# Side chains at the interface of a minibinder and a DUF1642 protein

A phenylalanine sits in a loop of the target, a DUF1642 domain-containing protein, at a site it shares with acidic side chains, a leucine and a pair of tyrosines. Variants of a 91-residue minibinder are compared against this surface. All structures and binding outcomes here come from computation, and none has been measured.

Target sequence: MNINEVLYLPVKREGLNIGPDKFFCKRRYRTLDGDEVASSFKAKTKEELLDQQKPEIPRFVANWIEDQKQSFDDSSAIDMYENLTLDNHGGYYHDVWLWAIDHHNDFVFAWTYGYTVKKEKKYKVRDKRLSPNQNYLNFDKNSECWFFNGIGTLSLNASHTRKALEESGFNVFDDDNYEVIEVTE

Starting binder sequence: SSFLSPEDRPIGAEFVRRLNEIIKKYGDKDYRDSDVGARLRADLFALVRKFLELEGLRQVMMEAHKQTPPEHQAIVRLAGNAMLELKRQQQ

Modelled complex:
Amino acid sequence: MNINEVLYLPVKREGLNIGPDKFFCKRRYRTLDGDEVASSFKAKTKEELLDQQKPEIPRFVANWIEDQKQSFDDSSAIDMYENLTLDNHGGYYHDVWLWAIDHHNDFVFAWTYGYTVKKEKKYKVRDKRLSPNQNYLNFDKNSECWFFNGIGTLSLNASHTRKALEESGFNVFDDDNYEVIEVTE
Amino acid sequence: SSFLSPEDRPIGAEFVRRLNEIIKKYGDKDYRDSDVGARLRADLFALVRKFLELEGLRQVMMEAHKQTPPEHQAIVRLAGNAMLELKRQQQ
Repeated sequence: MNINEVLYLPVKREGLNIGPDKFFCKRRYRTLDGDEVASSFKAKTKEELLDQQKPEIPRFVANWIEDQKQSFDDSSAIDMYENLTLDNHGGYYHDVWLWAIDHHNDFVFAWTYGYTVKKEKKYKVRDKRLSPNQNYLNFDKNSECWFFNGIGTLSLNASHTRKALEESGFNVFDDDNYEVIEVTE
Repeated sequence: SSFLSPEDRPIGAEFVRRLNEIIKKYGDKDYRDSDVGARLRADLFALVRKFLELEGLRQVMMEAHKQTPPEHQAIVRLAGNAMLELKRQQQ
């Protein structure tokens, strides 16, 4: 069953019906139309349904939302979408805007109801041909260059997404000269 | 306001006065237009840069937002963007 087939029935709980056999009990509910429904499932409250519908969003979007909510938490999601658009696409938050234009409903729900943060798998890459402790692939965000070094310093990043490694032109996943180590944290 | 030290209150008030001048300058203009929007952005960055070291600037902006009519609040939110961007440039 896919999510487009899901139907919802608002009910009020009125008690338990004890079954005619065994030790099973069914919850007794009443619909808005006055019908009684017995179910072994616990109905979800409105609050529980809202929590269950929280979108999963990237960390950088979450960071932007948290920063903006410190000052403008009473603004609508539409006002905040306008904020991204008015920054003329060249601002620091251009990547947040790029995500938001492709994820309108998720953006609105994340601002309004909350969110969960998507974790992305990251990898360390070692060149087996180089000296230990100096053979990790690093990216220096200041120079925007890749090179091999030790474990990352403040300006160096040794943990990379699969997409970043593939876009950089490194073929490390299919090359026996490299050891690819999944980061578990 | 009461969240600022006595020494910082005049500085916070001057920020708000200058922010209100920018609101008056741009409030009836179409700053979705790229030329007008660029000028508004430049004015907001120049303003926020001068006050970036004020402890409590975020709280000053939050209060200014609440006191600004809804039709002009977008300009205050853009000042908030400038503050966040300028603070990140310091790192």

Each step makes one or two replacements in the binder and is judged against the reference, the best design up to that point.

## The target's tyrosine loop and its surroundings

What happens with Gly37Asn and Arg88Leu, when Gly37 in helix 2 has no steady partner and Arg88 in helix 4 lies against target Tyr92 and hydrogen-bonds to it?

Predicted affinity rises, and both replacements enter the reference. Asn37 hydrogen-bonds to the backbone of target Leu86 and meets His89, while Leu88 stays against Tyr92 without the hydrogen bond. The new anchor on helix 2 may explain the gain, though this step cannot separate the two replacements.

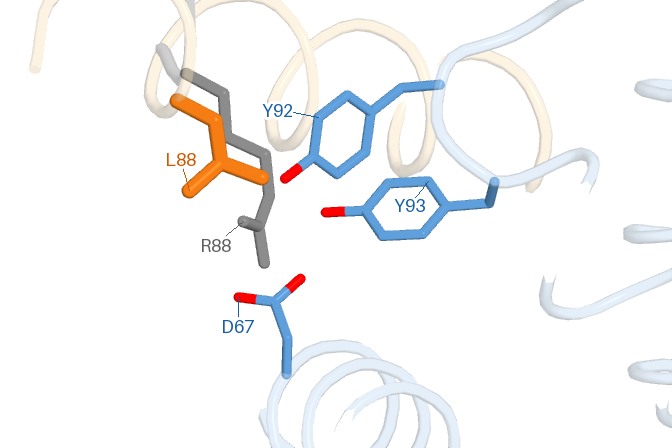
Arg88Leu is shown with the old side chain gray, the new one orange, and target Asp67, Tyr92 and Tyr93 blue. Here and below, any dashes link polar atoms that lie close in one sampled model; the text follows the consensus of the predictions, so the two can differ.

Binder Val76 rests on target Phe72, and Leu88 on target Tyr92. How do Val76Arg and Leu88Phe fare?

The modelled interaction gets much weaker, and the reference stands. The variant cannot be placed reliably on the target. A long, charged side chain may suit the phenylalanine poorly, or the new ring may crowd the tyrosine.

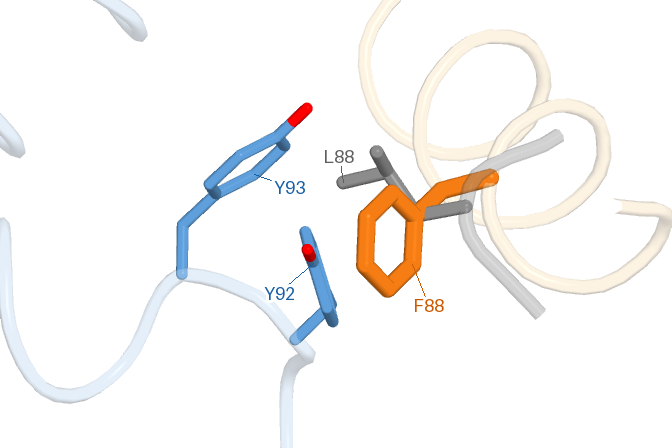
Leu88Phe appears beside target Tyr92 and Tyr93.

## Helix 3 and the phenylalanine loop

What does Arg58Gln do to a helix 3 position that forms a salt bridge with target Asp67 and hydrogen-bonds to Gln70 and the Ser71 backbone?

Predicted binding is weaker, so Arg58 stays. No dependable arrangement of the complex emerges. Glutamine can still hydrogen-bond, but it is shorter and neutral, which suggests that arginine's reach or charge matters here.

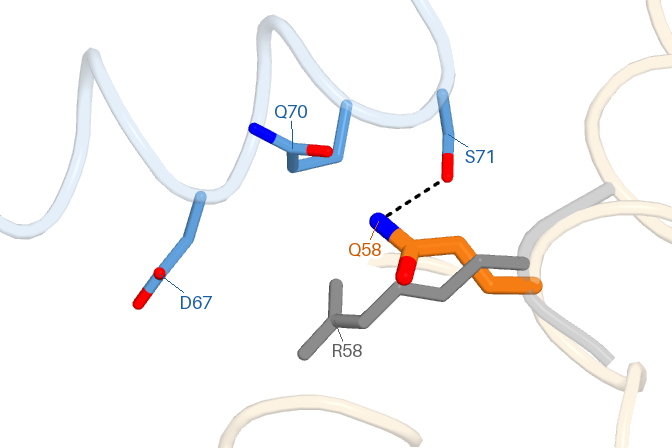
Arg58Gln is drawn with target Asp67, Gln70 and Ser71.

Binder Met62 leans on target Ser71. What follows from Met62Lys?

The replacement is computed to be favorable and is carried forward. Lys62 keeps the serine contact and adds a salt bridge to target Asp73. Its carbon chain probably does the work of methionine's, while its charged tip reaches an acid that methionine cannot pair with.

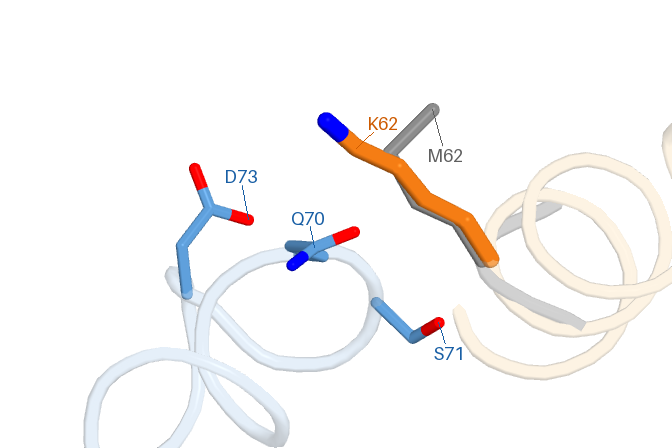
Met62Lys is shown near target Gln70, Ser71 and Asp73.

What about His65Trp with Gly80Val, where His65 sits against target Phe72 and Gly80, in helix 4, only grazes Gln68 and Phe72?

Predicted affinity falls sharply, and neither is kept. The binder's position becomes uncertain. Both replacements add bulk near the same target ring, so crowding is plausible, but either could be responsible.

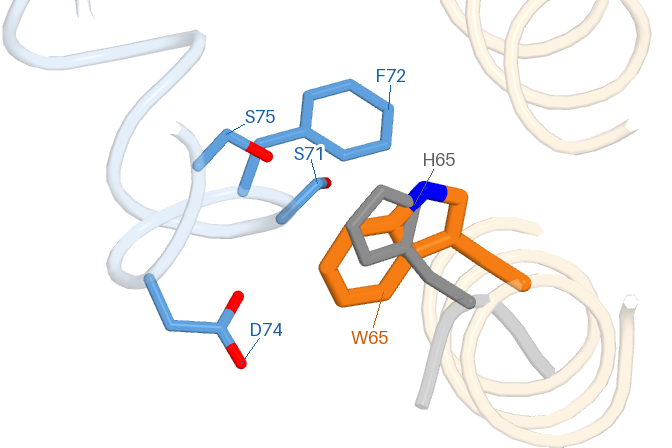
His65Trp appears with target Ser71, Phe72, Asp74 and Ser75.

How does the binder respond to His65Glu and Leu78Ile, which alter that same neighbor of target Phe72 and a leucine resting on target Leu86 and Asp87?

This pair is expected to hurt badly and is set aside. With no trustworthy structure, the reasons are tentative: glutamate brings negative charge toward an acidic loop, and isoleucine branches close to the backbone, which may spoil leucine's fit.

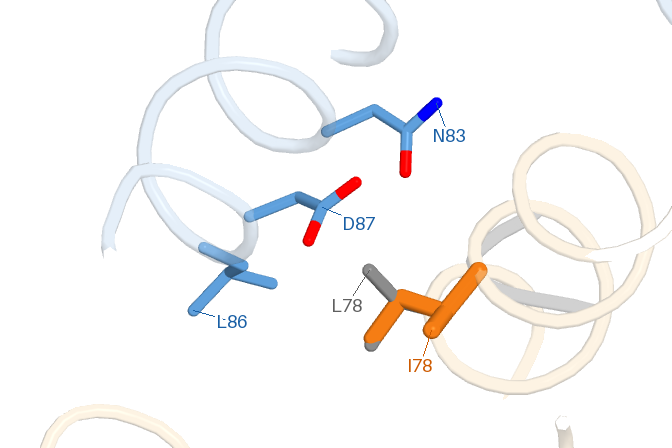
Leu78Ile, with the variant laid onto the earlier design's pose, is shown near target Asn83, Leu86 and Asp87.

Binder Lys66 just brushes target Asp74. Does Lys66Arg make a difference?

Predicted binding is essentially unchanged, and the reference keeps lysine. Arg66 meets the aspartate just as lightly, consistent with an edge position where either positive side chain serves.

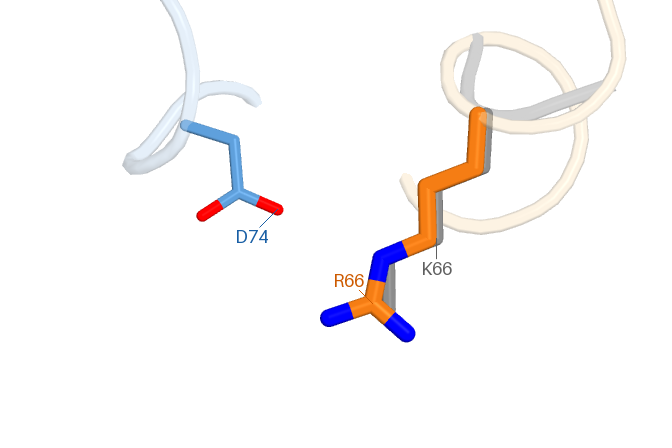
Lys66Arg is drawn beside target Asp74.

What if His65Trp, at the contact with target Phe72, comes with Glu85Ile, at a position that only skims target Tyr93?

The modelled interaction is far weaker, leaving the reference as it is. No reliable complex is obtained. Tryptophan at 65 now features in two large losses, which casts suspicion on its size, although it is not tested alone.

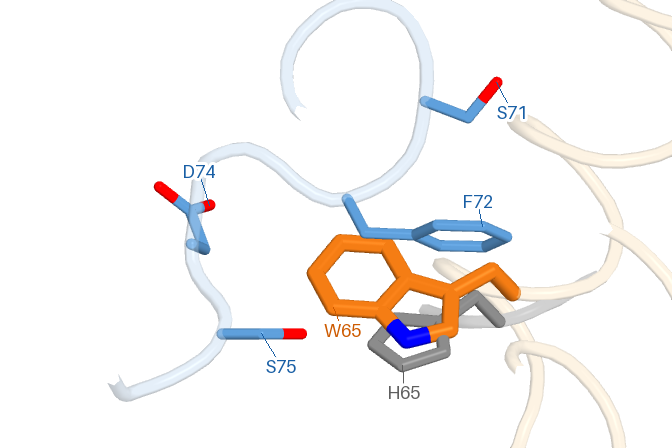
His65Trp is shown among target Ser71, Phe72, Asp74 and Ser75.

## Helix 4 and its neighbors

Binder Ala74 lightly touches target Glu82 and Leu86, while Asn81 hydrogen-bonds to target Gln68, Asn83 and Asp87. What comes of Ala74Gln with Asn81Trp?

The combination is computed to be strongly unfavorable and is dropped. Its contacts cannot be read with confidence. A bulky indole is unlikely to reproduce the small amide's hydrogen bonds, though Gln74 may contribute to the loss.

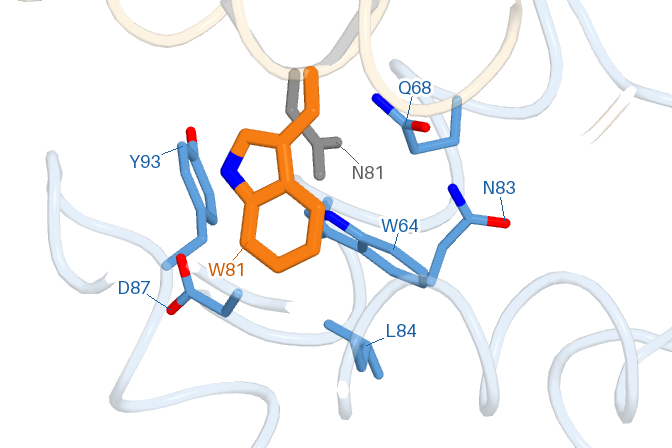
Asn81Trp appears with target Trp64, Gln68, Asn83, Leu84, Asp87 and Tyr93.

Where do Asn37Arg and Glu85His lead, given that Asn37 bonds to the backbone of target Leu86 and Glu85 scarcely reaches target Tyr93?

Predicted affinity holds about level, and neither is adopted. Arg37 keeps the backbone bond and leans on Leu86, while His85 lies against target Tyr92 and makes a backbone hydrogen bond with Tyr93. Other contacts form too, but binder Arg41 loses its salt bridge to target Asp87 and binder Leu88 leaves Tyr92, so gains and losses may cancel.

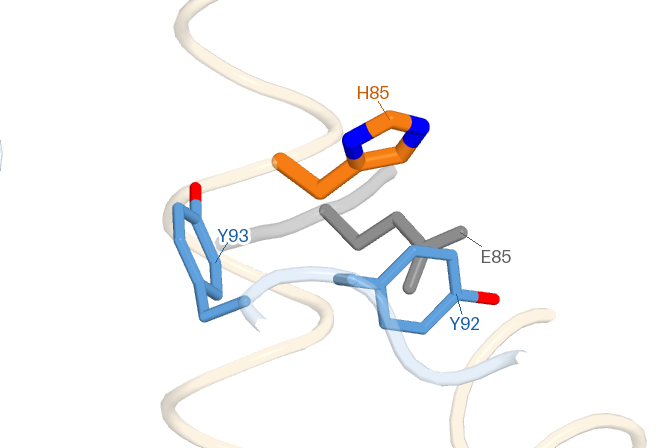
Glu85His is drawn next to target Tyr92 and Tyr93.

Binder Arg77 lies along target Phe72 and Asp79 and forms salt bridges with Asp79 and Glu82. What is the effect of Arg77Tyr?

Predicted binding is much weaker, and arginine remains. The variant has no well-defined placement. A rigid, neutral ring cannot supply the salt bridges and may fit poorly where a flexible chain runs.

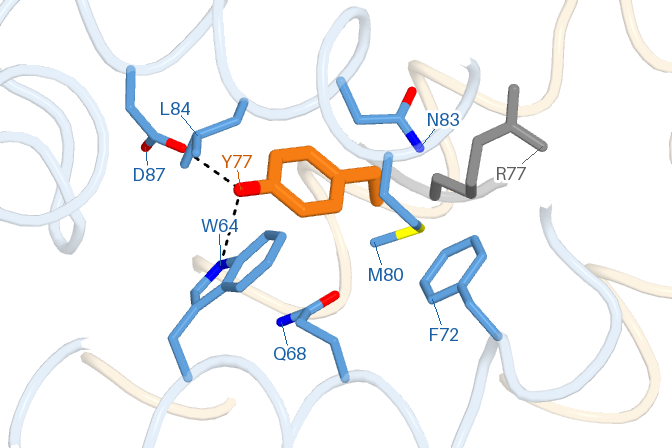
Arg77Tyr is shown with target residues including Gln68, Phe72, Met80 and Asn83.

How do Leu78Tyr and Gly80Asp compare with a leucine seated on target Leu86 and Asp87 and a glycine just within reach of target Gln68 and Phe72?

Predicted affinity drops steeply, so the reference is retained. The geometry is unresolved. Tyrosine may be too large for the leucine's place, and aspartate puts both volume and charge where there was no side chain.

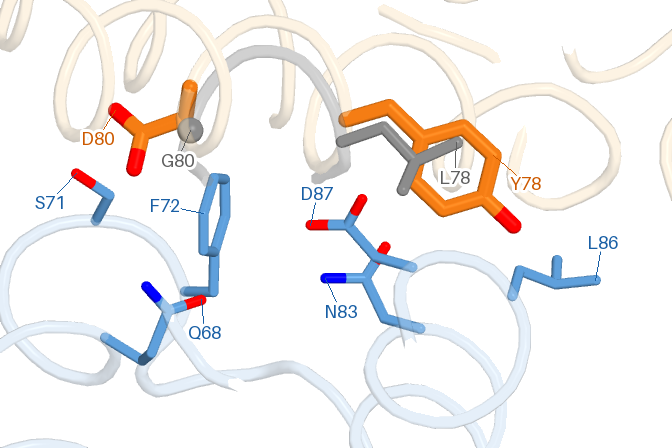
Leu78Tyr and Gly80Asp appear with target Gln68, Ser71, Phe72, Asn83, Leu86 and Asp87.

Binder Asn37 bonds to the backbone of target Leu86, and binder Leu84 nestles against target Trp64, Asp67 and Tyr93. What do Asn37Thr and Leu84Ala bring?

The modelled interaction stays about as strong, and the reference is unchanged. Thr37 loses the hydrogen bond and only grazes target Leu86 and His89, while Ala84 keeps just Tyr93. The contacts do not explain why these losses cost so little.

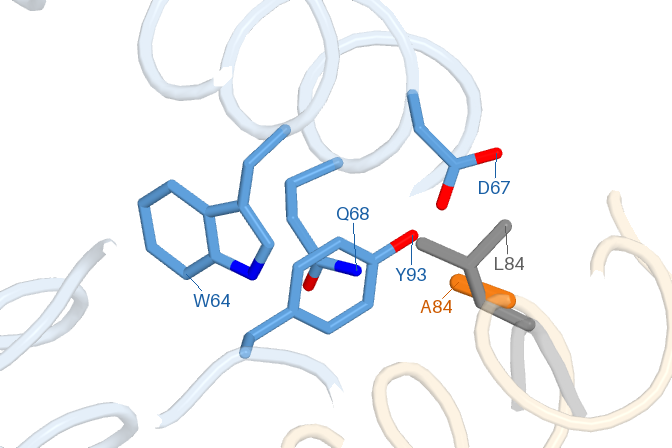
Leu84Ala is drawn with target Trp64, Asp67, Gln68 and Tyr93.

With binder Leu88 resting on target Tyr92, what does Leu88Arg, a return to the starting residue, do?

It is expected to help and joins the reference. Arg88 touches target Tyr92 and Tyr93 only lightly, binder Phe45 settles against Tyr92, and binder Arg41 loses its bridge to target Asp87. These shifts offer no clear explanation. The result does suggest that Gly37Asn supplies the gain in the first step.

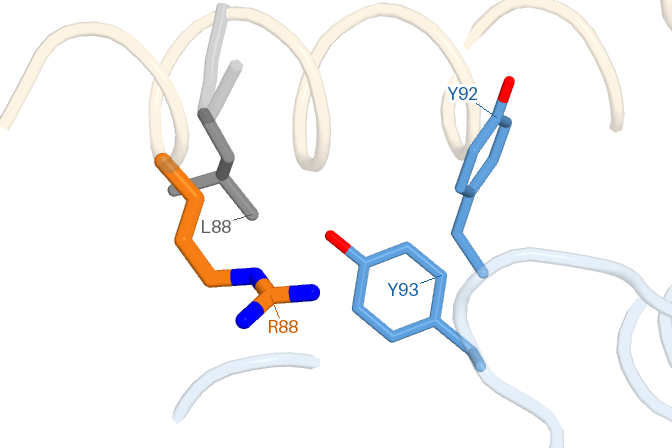
Leu88Arg is shown beside target Tyr92 and Tyr93.

## Around target Leu86 and Phe72

Binder Lys62 contacts target Ser71 and pairs with Asp73, while Leu78 sits on target Leu86. How do Lys62Gln and Leu78Asn turn out?

Together they are computed to be highly unfavorable, and neither is retained. No credible bound structure results. Glutamine gives up the positive charge and asparagine sets a polar group against a nonpolar neighbor, so either could account for the loss.

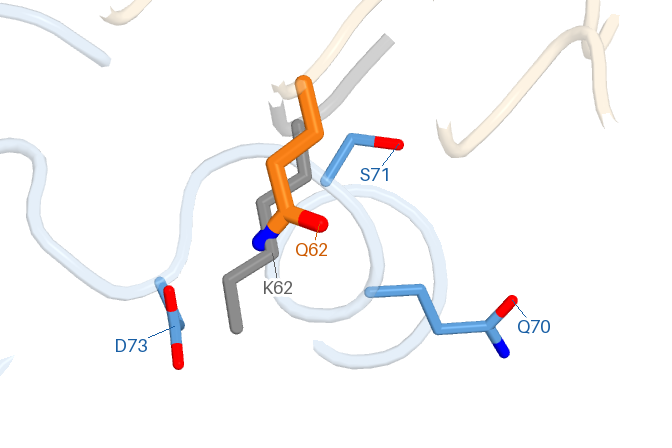
Lys62Gln appears near target Gln70, Ser71 and Asp73.

What results from Tyr31Leu and Met61Ile, when Tyr31, in a binder loop, leans on target Leu86 and Met61 hardly meets target Ser71 and Phe72?

The modelled interaction gets stronger, and both pass into the reference. Leu31 keeps the Leu86 contact, and Ile61 fits against Phe72. Binder Arg41 regains target Asp87 and bonds to the Gly90 backbone, although some contacts elsewhere lapse, including binder Val76 with Phe72. Better nonpolar fit is a reasonable guess, with the credit undivided.

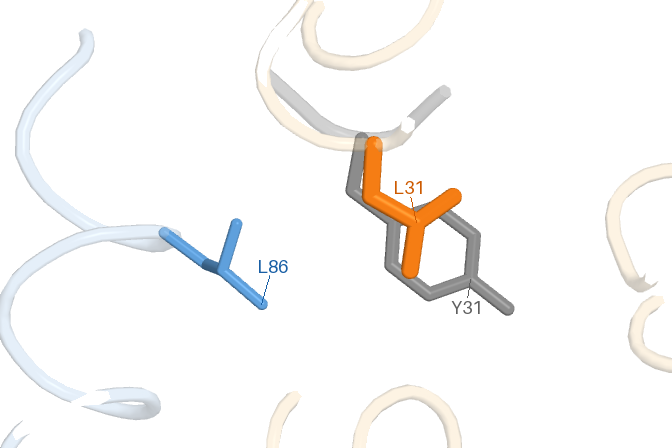
Tyr31Leu is drawn against target Leu86.

Binder Arg32 brushes target Leu86, and Arg41 holds target Asp87 and the Gly90 backbone. What happens under Arg32Glu and Arg41Pro?

Predicted binding is far weaker, and both arginines stay. Glu32 skims target Thr85 and Leu86, while Pro41 has no lasting contact. Proline removes the salt bridge and may distort helix 2, and the added negative charge probably suits this acidic surface poorly.

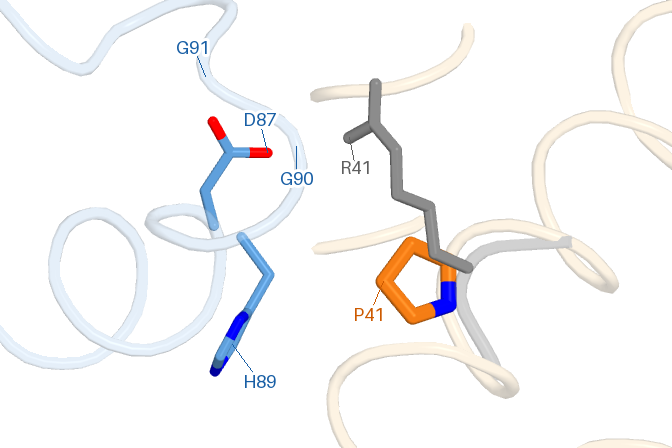
Arg41Pro is shown with target Asp87, His89, Gly90 and Gly91.

What of Arg77Met and Glu85Gln, where Arg77 touches target Phe72, pairs with Asp79 and Glu82 and has a backbone hydrogen bond with Asn83, and Glu85 now rests on target Tyr92?

Predicted affinity falls, and the reference holds. Met77 lies against target Phe72, Met80 and Asn83 without salt bridges, and Gln85 stays on Tyr92. Taken with Arg77Tyr, this points to the value of positive charge at 77, though Gln85 may play a part.

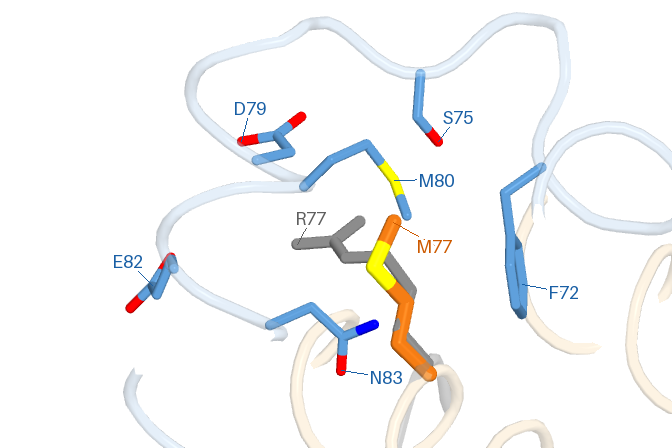
Arg77Met appears with target Phe72, Ser75, Asp79, Met80, Glu82 and Asn83.

## The whole interface

The best design of the series differs from the start by Tyr31Leu, Gly37Asn, Met61Ile and Met62Lys. Its predicted binding is far stronger, and its interface is modelled with confidence.

Final binder sequence: SSFLSPEDRPIGAEFVRRLNEIIKKYGDKDLRDSDVNARLRADLFALVRKFLELEGLRQVIKEAHKQTPPEHQAIVRLAGNAMLELKRQQQ

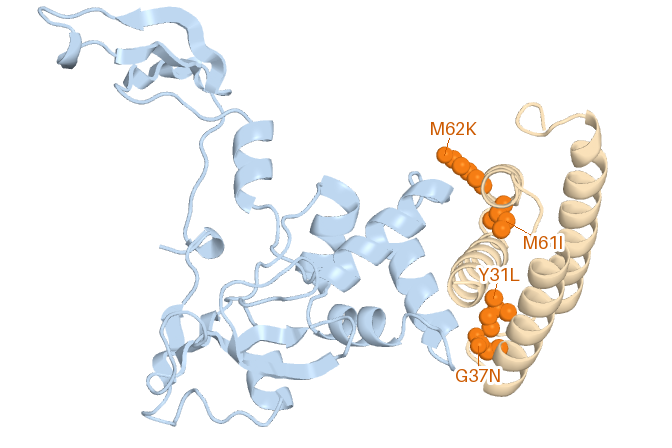
The final complex shows the target in pale blue and the binder in pale orange, with side chains that differ from the start as orange spheres.

What does this target want from a binder?

The predictions favor long, positive side chains facing its acidic and polar surface. Single replacements support Lys62, which pairs with target Asp73; Arg77, with target Asp79 and Glu82; and Arg58, which bonds to target Gln70. They also favor Arg88 over leucine, and in the final model it reaches target Asp67, Tyr92 and Tyr93. Support for Arg41, opposite target Asp87, is less direct.

Among these charges, the favored design sets Ile61 and His65 against target Phe72, and the nonpolar Leu31 and Leu78 against target Leu86. Small amides supply hydrogen bonds, Asn81 to target Gln68, Asn83 and Asp87, and Asn37 to the Leu86 backbone. Binder positions 37, 66, 84 and 85 appear to allow some variation.

The predictions disfavor removing the charge at binder position 58 or 77. On the less certain evidence of paired replacements, they also argue against proline at 41, bulk at 65, 80 or 81, new acids at 32, 65 or 80, arginine at 76, and exchanging the leucine at 78.